# A nanobody against the helix and strand surface of a bacterial phosphatase domain

The site on this target, a bacterial protein containing a tyrosine-specific protein phosphatase domain, mixes nonpolar side chains with charged ones where a helix lies beside strands. A binder has to cover the nonpolar surface without stripping water from polar groups and leaving them unpaired. All structures and binding effects described here were inferred by computation, not measured.

Target sequence: MKLVEPTDGIPINGIDVPRELYWVVSSPAPLAGMRYPQGDFPWPSLHAAGFSYVVSLHPGSYNPAPLELLFAEQLEDLFSGDPPADVNSERAKVERAVSAVLEAWRSGHGVVVHCVGGRGRTGTVLGCVLRELGFSAAEVIDFLDRVHKTRGKSGWPEAKWQSEFVDHWKTHA

Starting nanobody: QVQLVESGGGLVQPGRSLRLSCAASGYEYGINGMAWYRQAPGKQRELVASILGSRIITYADSVKGRFTISRDNGKNTVYLQMNSLKPEDTAVYYCNVNYQAYWGQGTQVTVSS

Modelled complex:
């Protein structure tokens, strides 16, 4: 299983890859991160690209059909760089999101994860998923940093807590 | 405050069927995953069946082919259809939502001749 470099992402009609959506892996099933979907987001194009499920870390009002909204919980935006206000609650939310992604993805389904920008919170959940798939913390953190720099952002993480959480993630295998 | 209302338990003879229901309410973002667990006297609580979204279903090996989990798309209600019941299925059955975050009070299922 191989990480998709941000410059090597498979084009999706009507979606800016990697600025709007970035591939993480394409095999054995698609896994991607993205920013919050705009009102005219082309959900059918995402479905045609092999994605079946949405995991939302910033719930909102959209209809993702033909994809299914699998999971929705509000994660705290760590924009300021500070750790979460309630670390135990935030940890539990990340753990639940990771479980939802893995359950769907390991069943052979394509999954896309989003927050607002597709960077900090999305990177934390995807980073922990990649740890469970056997990637080292160093590989994961470096990959997420490259992705977001290619997207025109200042890299990843947005807060030290995020990279520490991925670094200290205990795998379940 | 999330509320879970379980129903459908009871005393039945081996080989018979029961249908458990669990209605969930009070959840702000909807129900992210729903499951049935059971606990027999002197044993640890164990997963029986889970459903994530509409189609991602898992069963314990001991119930495969006999039990069916489902959910009502128009309601936050999860069902467990239990066919071909055996004495070893005797337990308190617990509804669970959101990956063990919220639990019902349990409903007793007793399979005895």
């Amino acid at each position: 299983m191989k990480l998709v470099e941000p410059t090597d992402g498979i084009p999706i009609n009507g979606i800016d890859v990697p600025r709007e959506l970035y591939w993480v892996v394409s095999s054995p099933a698609p896994l991607a991160g993205m920013r919050y979907p705009q009102g005219d987001f082309p959900w059918p194009s995402l479905h045609a690209a092999g994605f079946s499920y949405v995991v939302s870390l910033h719930p909102g009002s959209y209809n993702p059909a033909p994809l299914e909204l699998l999971f929705a919980e509000q994660l705290e935006d760590l924009f300021s760089g500070d750790p979460p206000a309630d670390v135990n609650s935030e940890r539990a939310k990340v753990e639940r999101a990771v479980s939802a992604v893995l359950e769907a993805w390991r069943s052979g389904h394509g999954v896309v994860v989003h927050c607002v920008g597709g960077r900090g919170r999305t990177g934390t959940v995807l980073g922990c998923v990649l740890r469970e798939l056997g990637f080292s913390a160093a590989e994961v953190i470096d990959f997420l940093d490259r992705v977001h720099k290619t997207r025109g952002k200042s890299g990843w993480p947005e807060a030290k807590w995020q990279s520490e959480f991925v670094d200290h993630w205990k795998t379940h295998a | 405050q999330v509320q879970l209302v379980e129903s459908g338990g009871g005393l039945v003879q081996p080989g018979r069927s029961l249908r458990l229901s669990c209605a969930a309410s009070g959840y702000e973002y909807g129900i992210n995953g729903m499951a049935w667990y059971r606990q027999a006297p002197g044993k640890q609580r164990e997963l029986v069946a889970s459903i994530l979204g509409s189609r991602i279903i898992t069963y314990a090996d001991s119930v495969k082919g006999r039990f069916t989990i489902s959910r009502d798309n128009g309601k936050n209600t999860v069902y467990l259809q239990m066919n071909s019941l055996k004495p070893e299925d005797t337990a308190v059955y617990y509804c669970n939502v959101n990956y063990q975050a919220y639990w019902g009070q349990g409903t007793q299922v007793t399979v005895s001749s």

Numbering is sequential along each chain, rather than by an antibody scheme. In the binder's CDR1, Tyr29 lay against target Pro59 and Gln74, while Asn32 touched target Phe71 and hydrogen-bonded to the Ala72 backbone. In CDR2, Leu52 covered target Leu70, Ala100 and Glu103, Ile56 met target Tyr53, Glu103 and Ala104, and Ser54 hydrogen-bonded to target Glu68. In CDR3, Asn98 hydrogen-bonded to target Glu73, and Tyr99 rested on target Phe71, Arg96, Ser99 and Ala100.

Each variant was made from, and compared with, the best binder so far, called the parent.

## The binder loops over target Leu70 and Phe71

According to the structural model, Leu52 to Ile, Ile56 to Phe and Tyr99 to Ala together greatly decreased binding. The variant could not be placed reliably, so its contacts are unknown. Alanine removed the ring spanning target Phe71 and the helix, while both CDR2 substitutions reshaped side chains already fitted against the target.

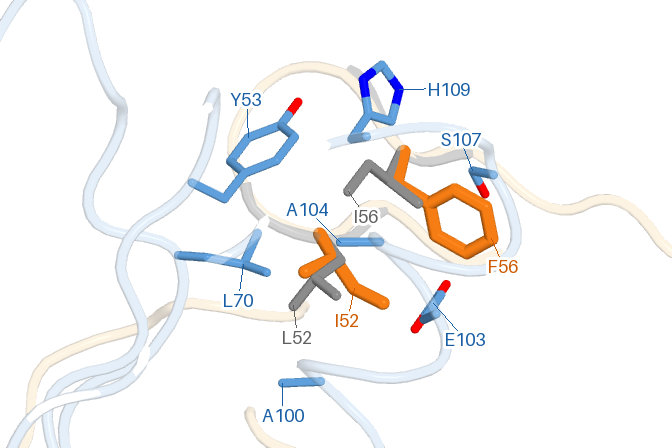
Ile56 to Phe and Leu52 to Ile are overlaid on the parent's pose near target Tyr53, Leu70 and Glu103, with old side chains gray, new ones orange and target residues blue. Here and below, any dashes link polar atoms that lie close in one sampled model; some don't hold up in repeat predictions, and the text doesn't count them.

With Tyr29 to Met, Leu52 to Tyr and Gly53 to Lys, the predicted grip loosened sharply. No dependable pose emerged. Binder Gly53 had only grazed target Glu68 and Leu70, and enlarging both it and its neighbour may have crowded CDR2, although losing the ring beside target Pro59 could also have mattered.

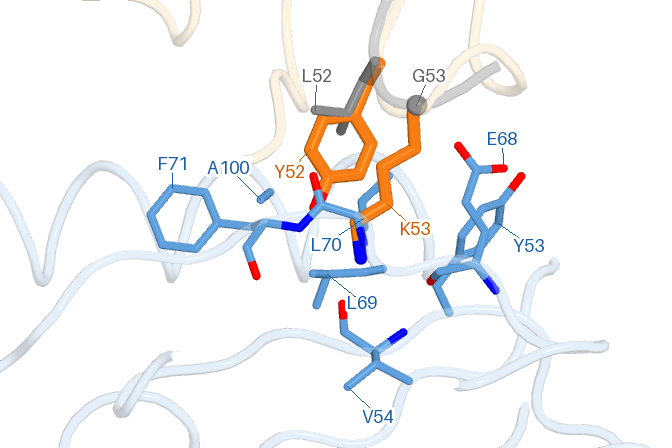
Leu52 to Tyr and Gly53 to Lys are overlaid on the parent's pose near target Glu68, Leu70 and Ala100.

Against the parent, the variant with Tyr27 to Asn, Asn32 to Leu and Tyr99 to Thr was predicted to be far weaker. Its placement was uncertain. Binder Tyr27 had scarcely reached target Glu73, so the other substitutions seem likelier causes: a leucine side chain cannot hydrogen-bond to the target backbone, and threonine covers much less surface than tyrosine.

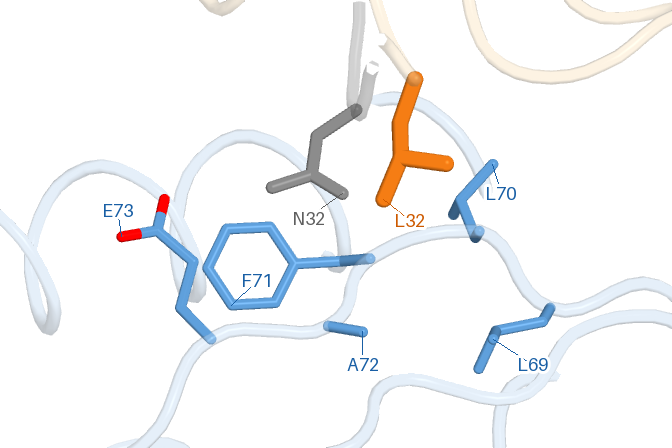
Asn32 to Leu is shown beside target Phe71 and Ala72.

The computed change in binding for Asn32 to Lys, Gly53 to Lys and Ser54 to Thr was a large decrease. There was no trustworthy pose to inspect. Threonine retained a hydroxyl for target Glu68, whereas the lysines put long, charged chains where compact residues had approached target Leu70 and Phe71, plausibly a poor fit.

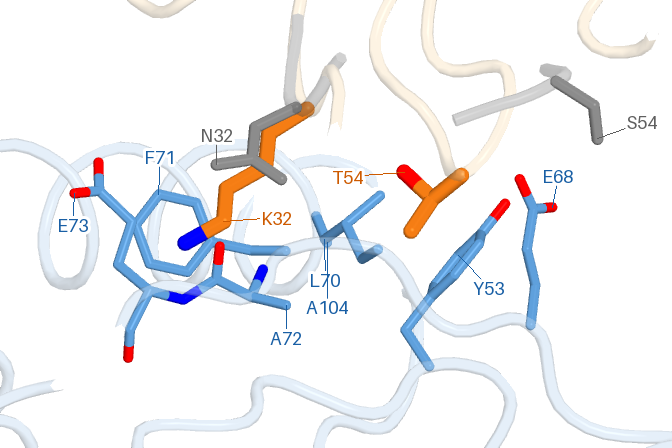
Asn32 to Lys and Ser54 to Thr are overlaid on the parent's pose near target Glu68, Phe71 and Ala72.

When binding was modelled for Ser50 to Thr, Ser54 to Tyr and Tyr99 to Leu, the result was a loss relative to the parent. The new contacts were unresolved. Binder Ser50 had only brushed target Glu103. Tyrosine may have been too long to reproduce serine's bonding to target Glu68, and leucine lacked the broad ring that had lain against the helix.

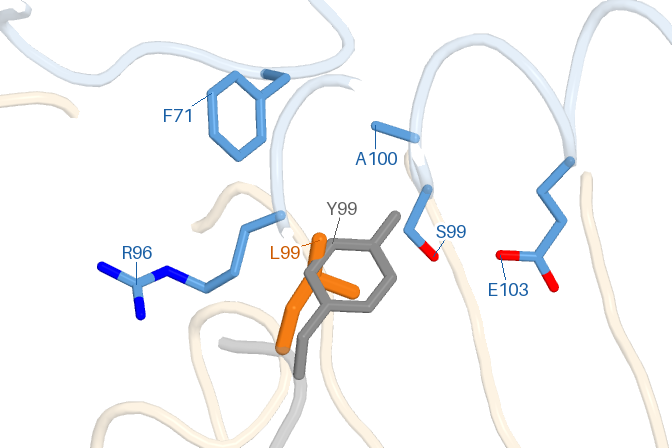
Tyr99 to Leu is shown among target Phe71, Arg96 and Ala100.

The model indicated that Tyr27 to Asp, Gly53 to Lys and Ile56 to Val greatly reduced binding. It gave no reliable arrangement. Every variant with lysine at binder position 53 had now fared badly, despite the nearby negative charge of target Glu68. The loop may need glycine's small size or backbone freedom, though lysine was never tested alone.

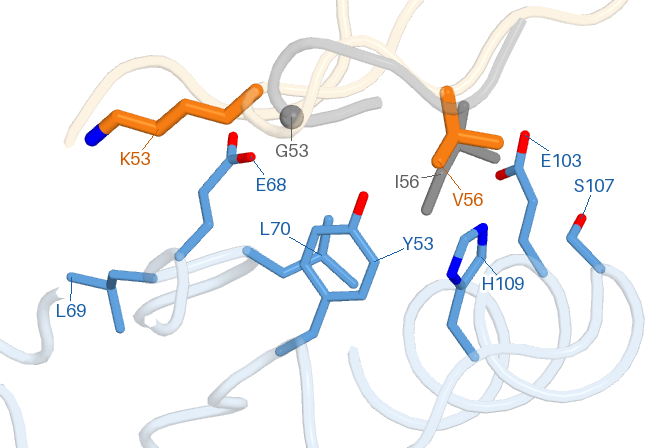
Ile56 to Val and Gly53 to Lys are overlaid on the parent's pose near target Tyr53, Glu68 and Leu70.

## The flanks at target Pro59 and Glu68

The modelled hold slackened greatly with Tyr29 to Phe, Gly30 to Ser and Asn32 to Gly. The pose was again uncertain. Phenylalanine preserved the ring that had met target Pro59, and binder Gly30 had made no lasting contact. Suspicion therefore falls on removing the Asn32 side chain from beside target Phe71 and Ala72.

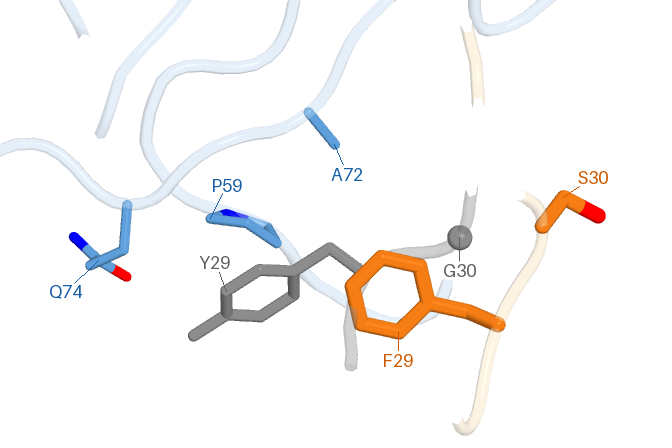
Tyr29 to Phe and Gly30 to Ser are overlaid on the parent's pose near target Pro59, Ala72 and Gln74.

Compared with the parent, Tyr27 to Phe, Ser54 to Thr and Ile56 to Val gave roughly equivalent predicted binding. Thr54 kept the hydrogen bonds to target Glu68 and added packing, Val56 touched the same residues as isoleucine, and Phe27 gave up only a marginal contact. These conservative substitutions seemed tolerated, but the starting design remained the parent.

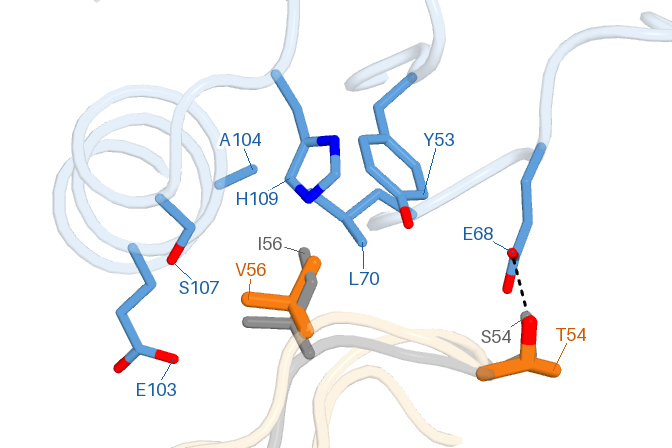
Ile56 to Val and Ser54 to Thr are shown near target Tyr53, Glu68 and Ala104.

## The helix face from target Arg96 to Glu103

For Gly33 to Arg with Leu52 to Ala, the computed effect was a large increase in binding. Where glycine had had no stable partner, Arg33 packed against target Glu103 and formed a salt bridge with it. Ala52 only skimmed the surface that leucine had covered.

Elsewhere, binder Arg55 paired with target Glu68 and binder Tyr99 reached target Glu103, while Asn32 traded its contacts with target Phe71 and Ala72 for Leu70. Pairing the acidic side chains probably outweighed the lost packing, although neither substitution was isolated. This variant became the parent.

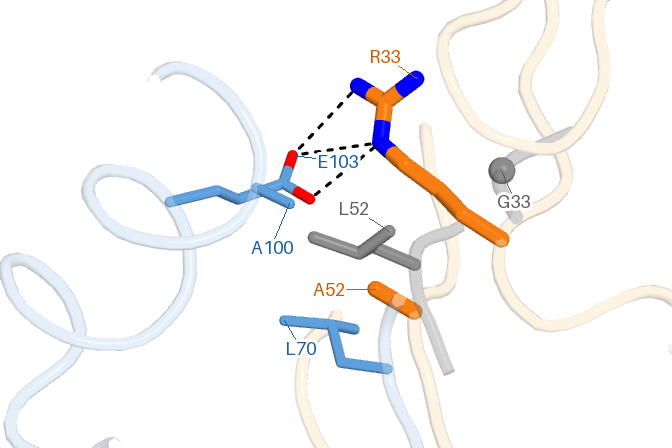
Leu52 to Ala and Gly33 to Arg are shown with target Leu70, Ala100 and Glu103.

Modelling the binding of Tyr29 to Phe, Ala52 to Leu and Gln100 to Asp returned a gain over that parent. Leu52 again covered target Leu70, Ala100 and Glu103, suggesting that the previous gain had not required alanine. Phe29 stayed on target Pro59 and exchanged Ala72 for Gln74, while Asp100, like glutamine, found no consistent partner.

Binder Asn32 and Asn98 gained packing against target Phe71, and Tyr99 hydrogen-bonded to the backbone of target Ala100, though its packing against Glu103 and the binder's Arg55 salt bridge lapsed. All three substitutions were carried forward.

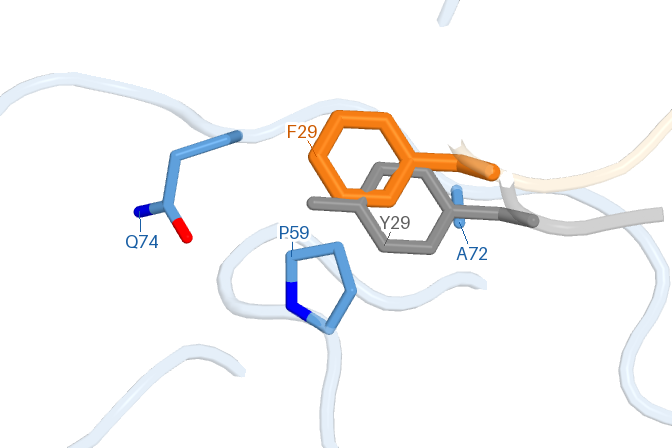
Tyr29 to Phe is shown beside target Pro59, Ala72 and Gln74.

In the structural model, Glu28 to Ile, Gly30 to Ser and Ala101 to Leu increased binding. Leu101 lay against target Arg96 as alanine had, perhaps covering more of its aliphatic stem. Position 28 still made no regular contact, Ser30 just grazed target Ala72, and some packing against target Gln74, Leu70 and His109 disappeared. The contacts thus explain little of the gain. This variant became the parent.

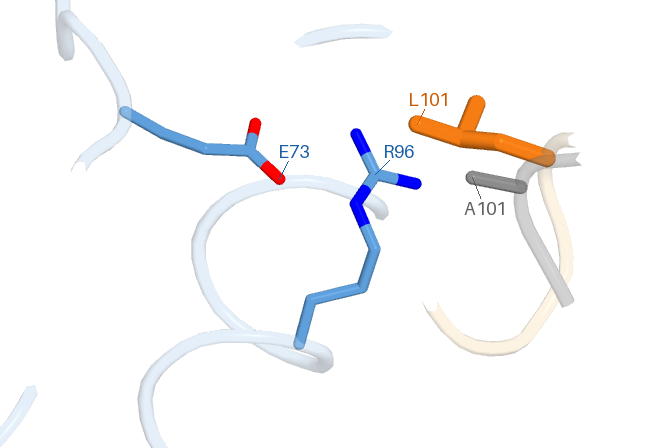
Ala101 to Leu is shown with target Glu73 and Arg96.

## The hydrogen bonds around target Glu68 and Glu103

With Asn32 to Trp, Ser54 to Ile and Ile56 to Lys, the expected grip became much looser. No convincing pose was found. The substitutions removed small polar side chains beside target Ala72 and Glu68, and put a charge where isoleucine had met target Tyr53, Leu70 and Ala104. Any of these could have been costly.

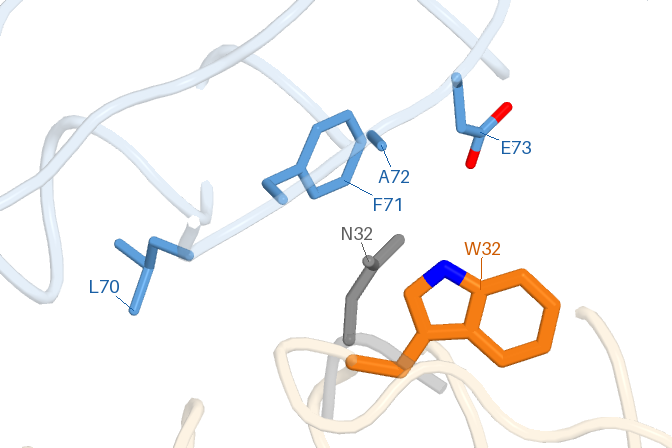
Asn32 to Trp is overlaid on the parent's pose near target Phe71 and Ala72.

Relative to the parent, Ser50 to Gly, Ser54 to Val and Tyr99 to Thr gave far weaker predicted binding. Val54 lost the hydrogen bonds to target Glu68 that the similarly shaped threonine had earlier kept, which points to a role for the hydroxyl. Thr99 lost tyrosine's packing along the helix and its hydrogen bonds to target Ala100 and Glu103. Gly50 shed only a faint contact, but the parent's salt bridge between binder Asp100 and target Arg96 also disappeared.

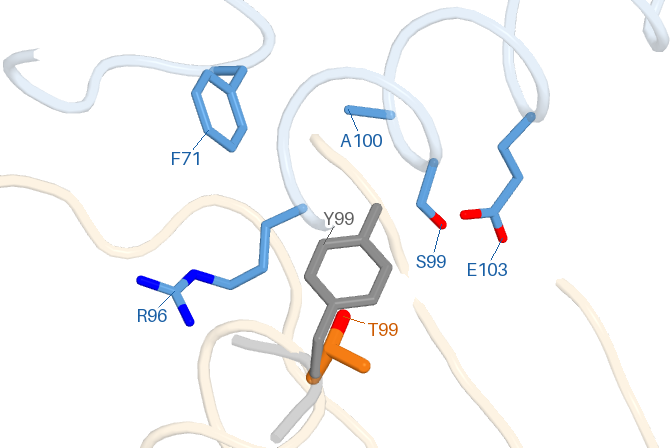
Tyr99 to Thr is shown among target Arg96, Ser99, Ala100 and Glu103.

The calculated change for Ser54 to Gly, Ile56 to Ser and Leu101 to Ile was a steep drop in binding. The complex could not be modelled with confidence. CDR2 had lost both its hydroxyl for target Glu68 and its nonpolar cover for target Tyr53, which seems more serious than reshaping the side chain beside target Arg96.

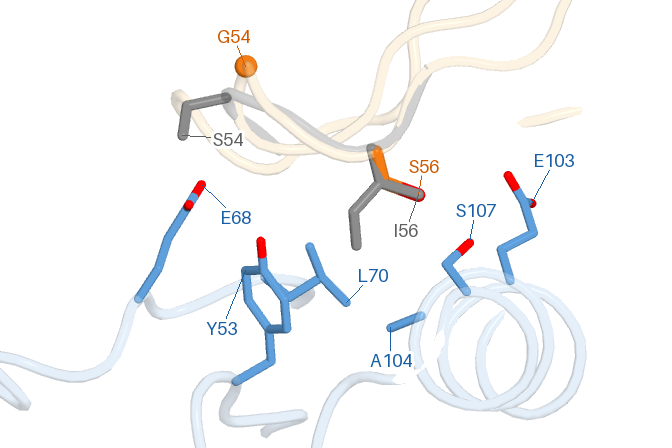
Ile56 to Ser and Ser54 to Gly are overlaid on the parent's pose near target Tyr53, Glu68 and Leu70.

## The stretch from target Leu69 to Ala72

When binding was computed for Ser30 to Met with Arg55 to Gln, the result was approximate parity with the parent. Methionine stretched across target Leu69, Leu70, Phe71 and Ala72, but glutamine lost arginine's salt bridge to target Glu68 and hydrogen bond to target Tyr53. The effects may have cancelled, or both may have been small. Neither substitution was kept.

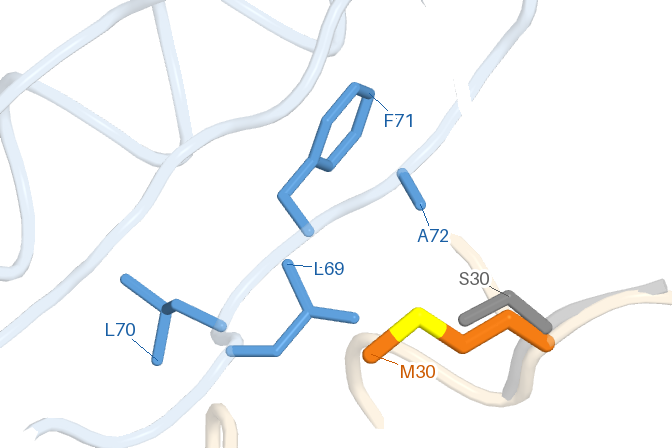
Ser30 to Met is shown along target Leu69 to Ala72.

According to the model, Ser30 to Leu, Ser50 to Asp and Leu101 to Asn strongly decreased binding. Leu30 added packing against target Leu69, Phe71 and Ala72, but Asp50 brought a negative charge close to target Glu103, and Asn101 let go of target Arg96. The hydrogen bond from binder Asn32 also moved from the backbone of target Ala72 to that of Leu70. Repulsion and lost helix packing plausibly outweighed the new contacts.

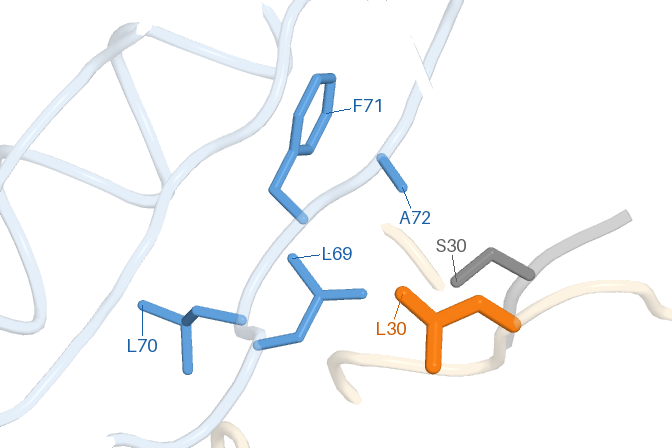
Ser30 to Leu is shown beside target Leu69, Phe71 and Ala72.

The predicted grip loosened with Ser30 to Leu and Arg33 to Thr. Leu30 made the same contacts, but Thr33 could not replace the salt bridge to target Glu103, and Asn32 again lost its bond to target Ala72. This fits an important role for Arg33, although leucine may have carried its own cost. The parent was retained.

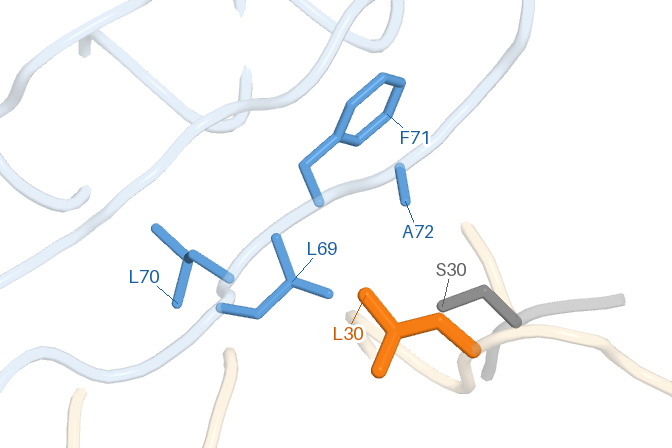
Ser30 to Leu is shown along target Leu69 to Ala72.

## The interface as a whole

The best design carried Glu28 to Ile, Tyr29 to Phe, Gly30 to Ser, Gly33 to Arg, Gln100 to Asp and Ala101 to Leu. It had a confidently modelled interface and was predicted to bind far better than the start.

Final nanobody: QVQLVESGGGLVQPGRSLRLSCAASGYIFSINRMAWYRQAPGKQRELVASILGSRIITYADSVKGRFTISRDNGKNTVYLQMNSLKPEDTAVYYCNVNYDLYWGQGTQVTVSS

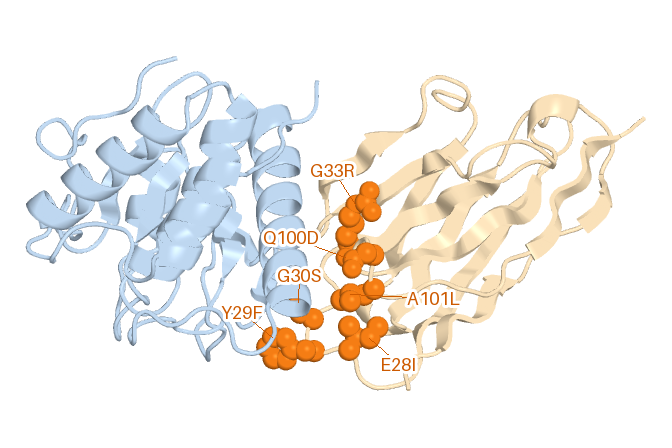
The final complex is shown with the target pale blue, the binder pale orange and side chains that differ from the start as orange spheres.

The predictions favor a binder that covers the nonpolar patch and pairs the charges around it. Binder Leu52 and Ile56 supplied aliphatic cover around target Leu70, with valine tolerated at 56. Tyr99 laid a hydrogen-bonding aromatic side chain along the helix, Phe29 met target Pro59, and Leu101 rested on target Arg96. Binder Arg33, Arg55 and Asp100 paired with target Glu103, Glu68 and Arg96 respectively, with Arg33 the best supported. Small polar residues completed the fit: asparagine at 32 for the target backbone, and serine or threonine at 54 for target Glu68.

Because substitutions came in groups, individual blame remains an inference. With that caution, the predictions disfavor lysine at binder position 53, an acid at 50, shrinking Tyr99, replacing Asn32, polar residues at 56 and losing the small hydroxyl side chain at 54. They also give no support to trading a salt bridge for extra nonpolar contact at position 30.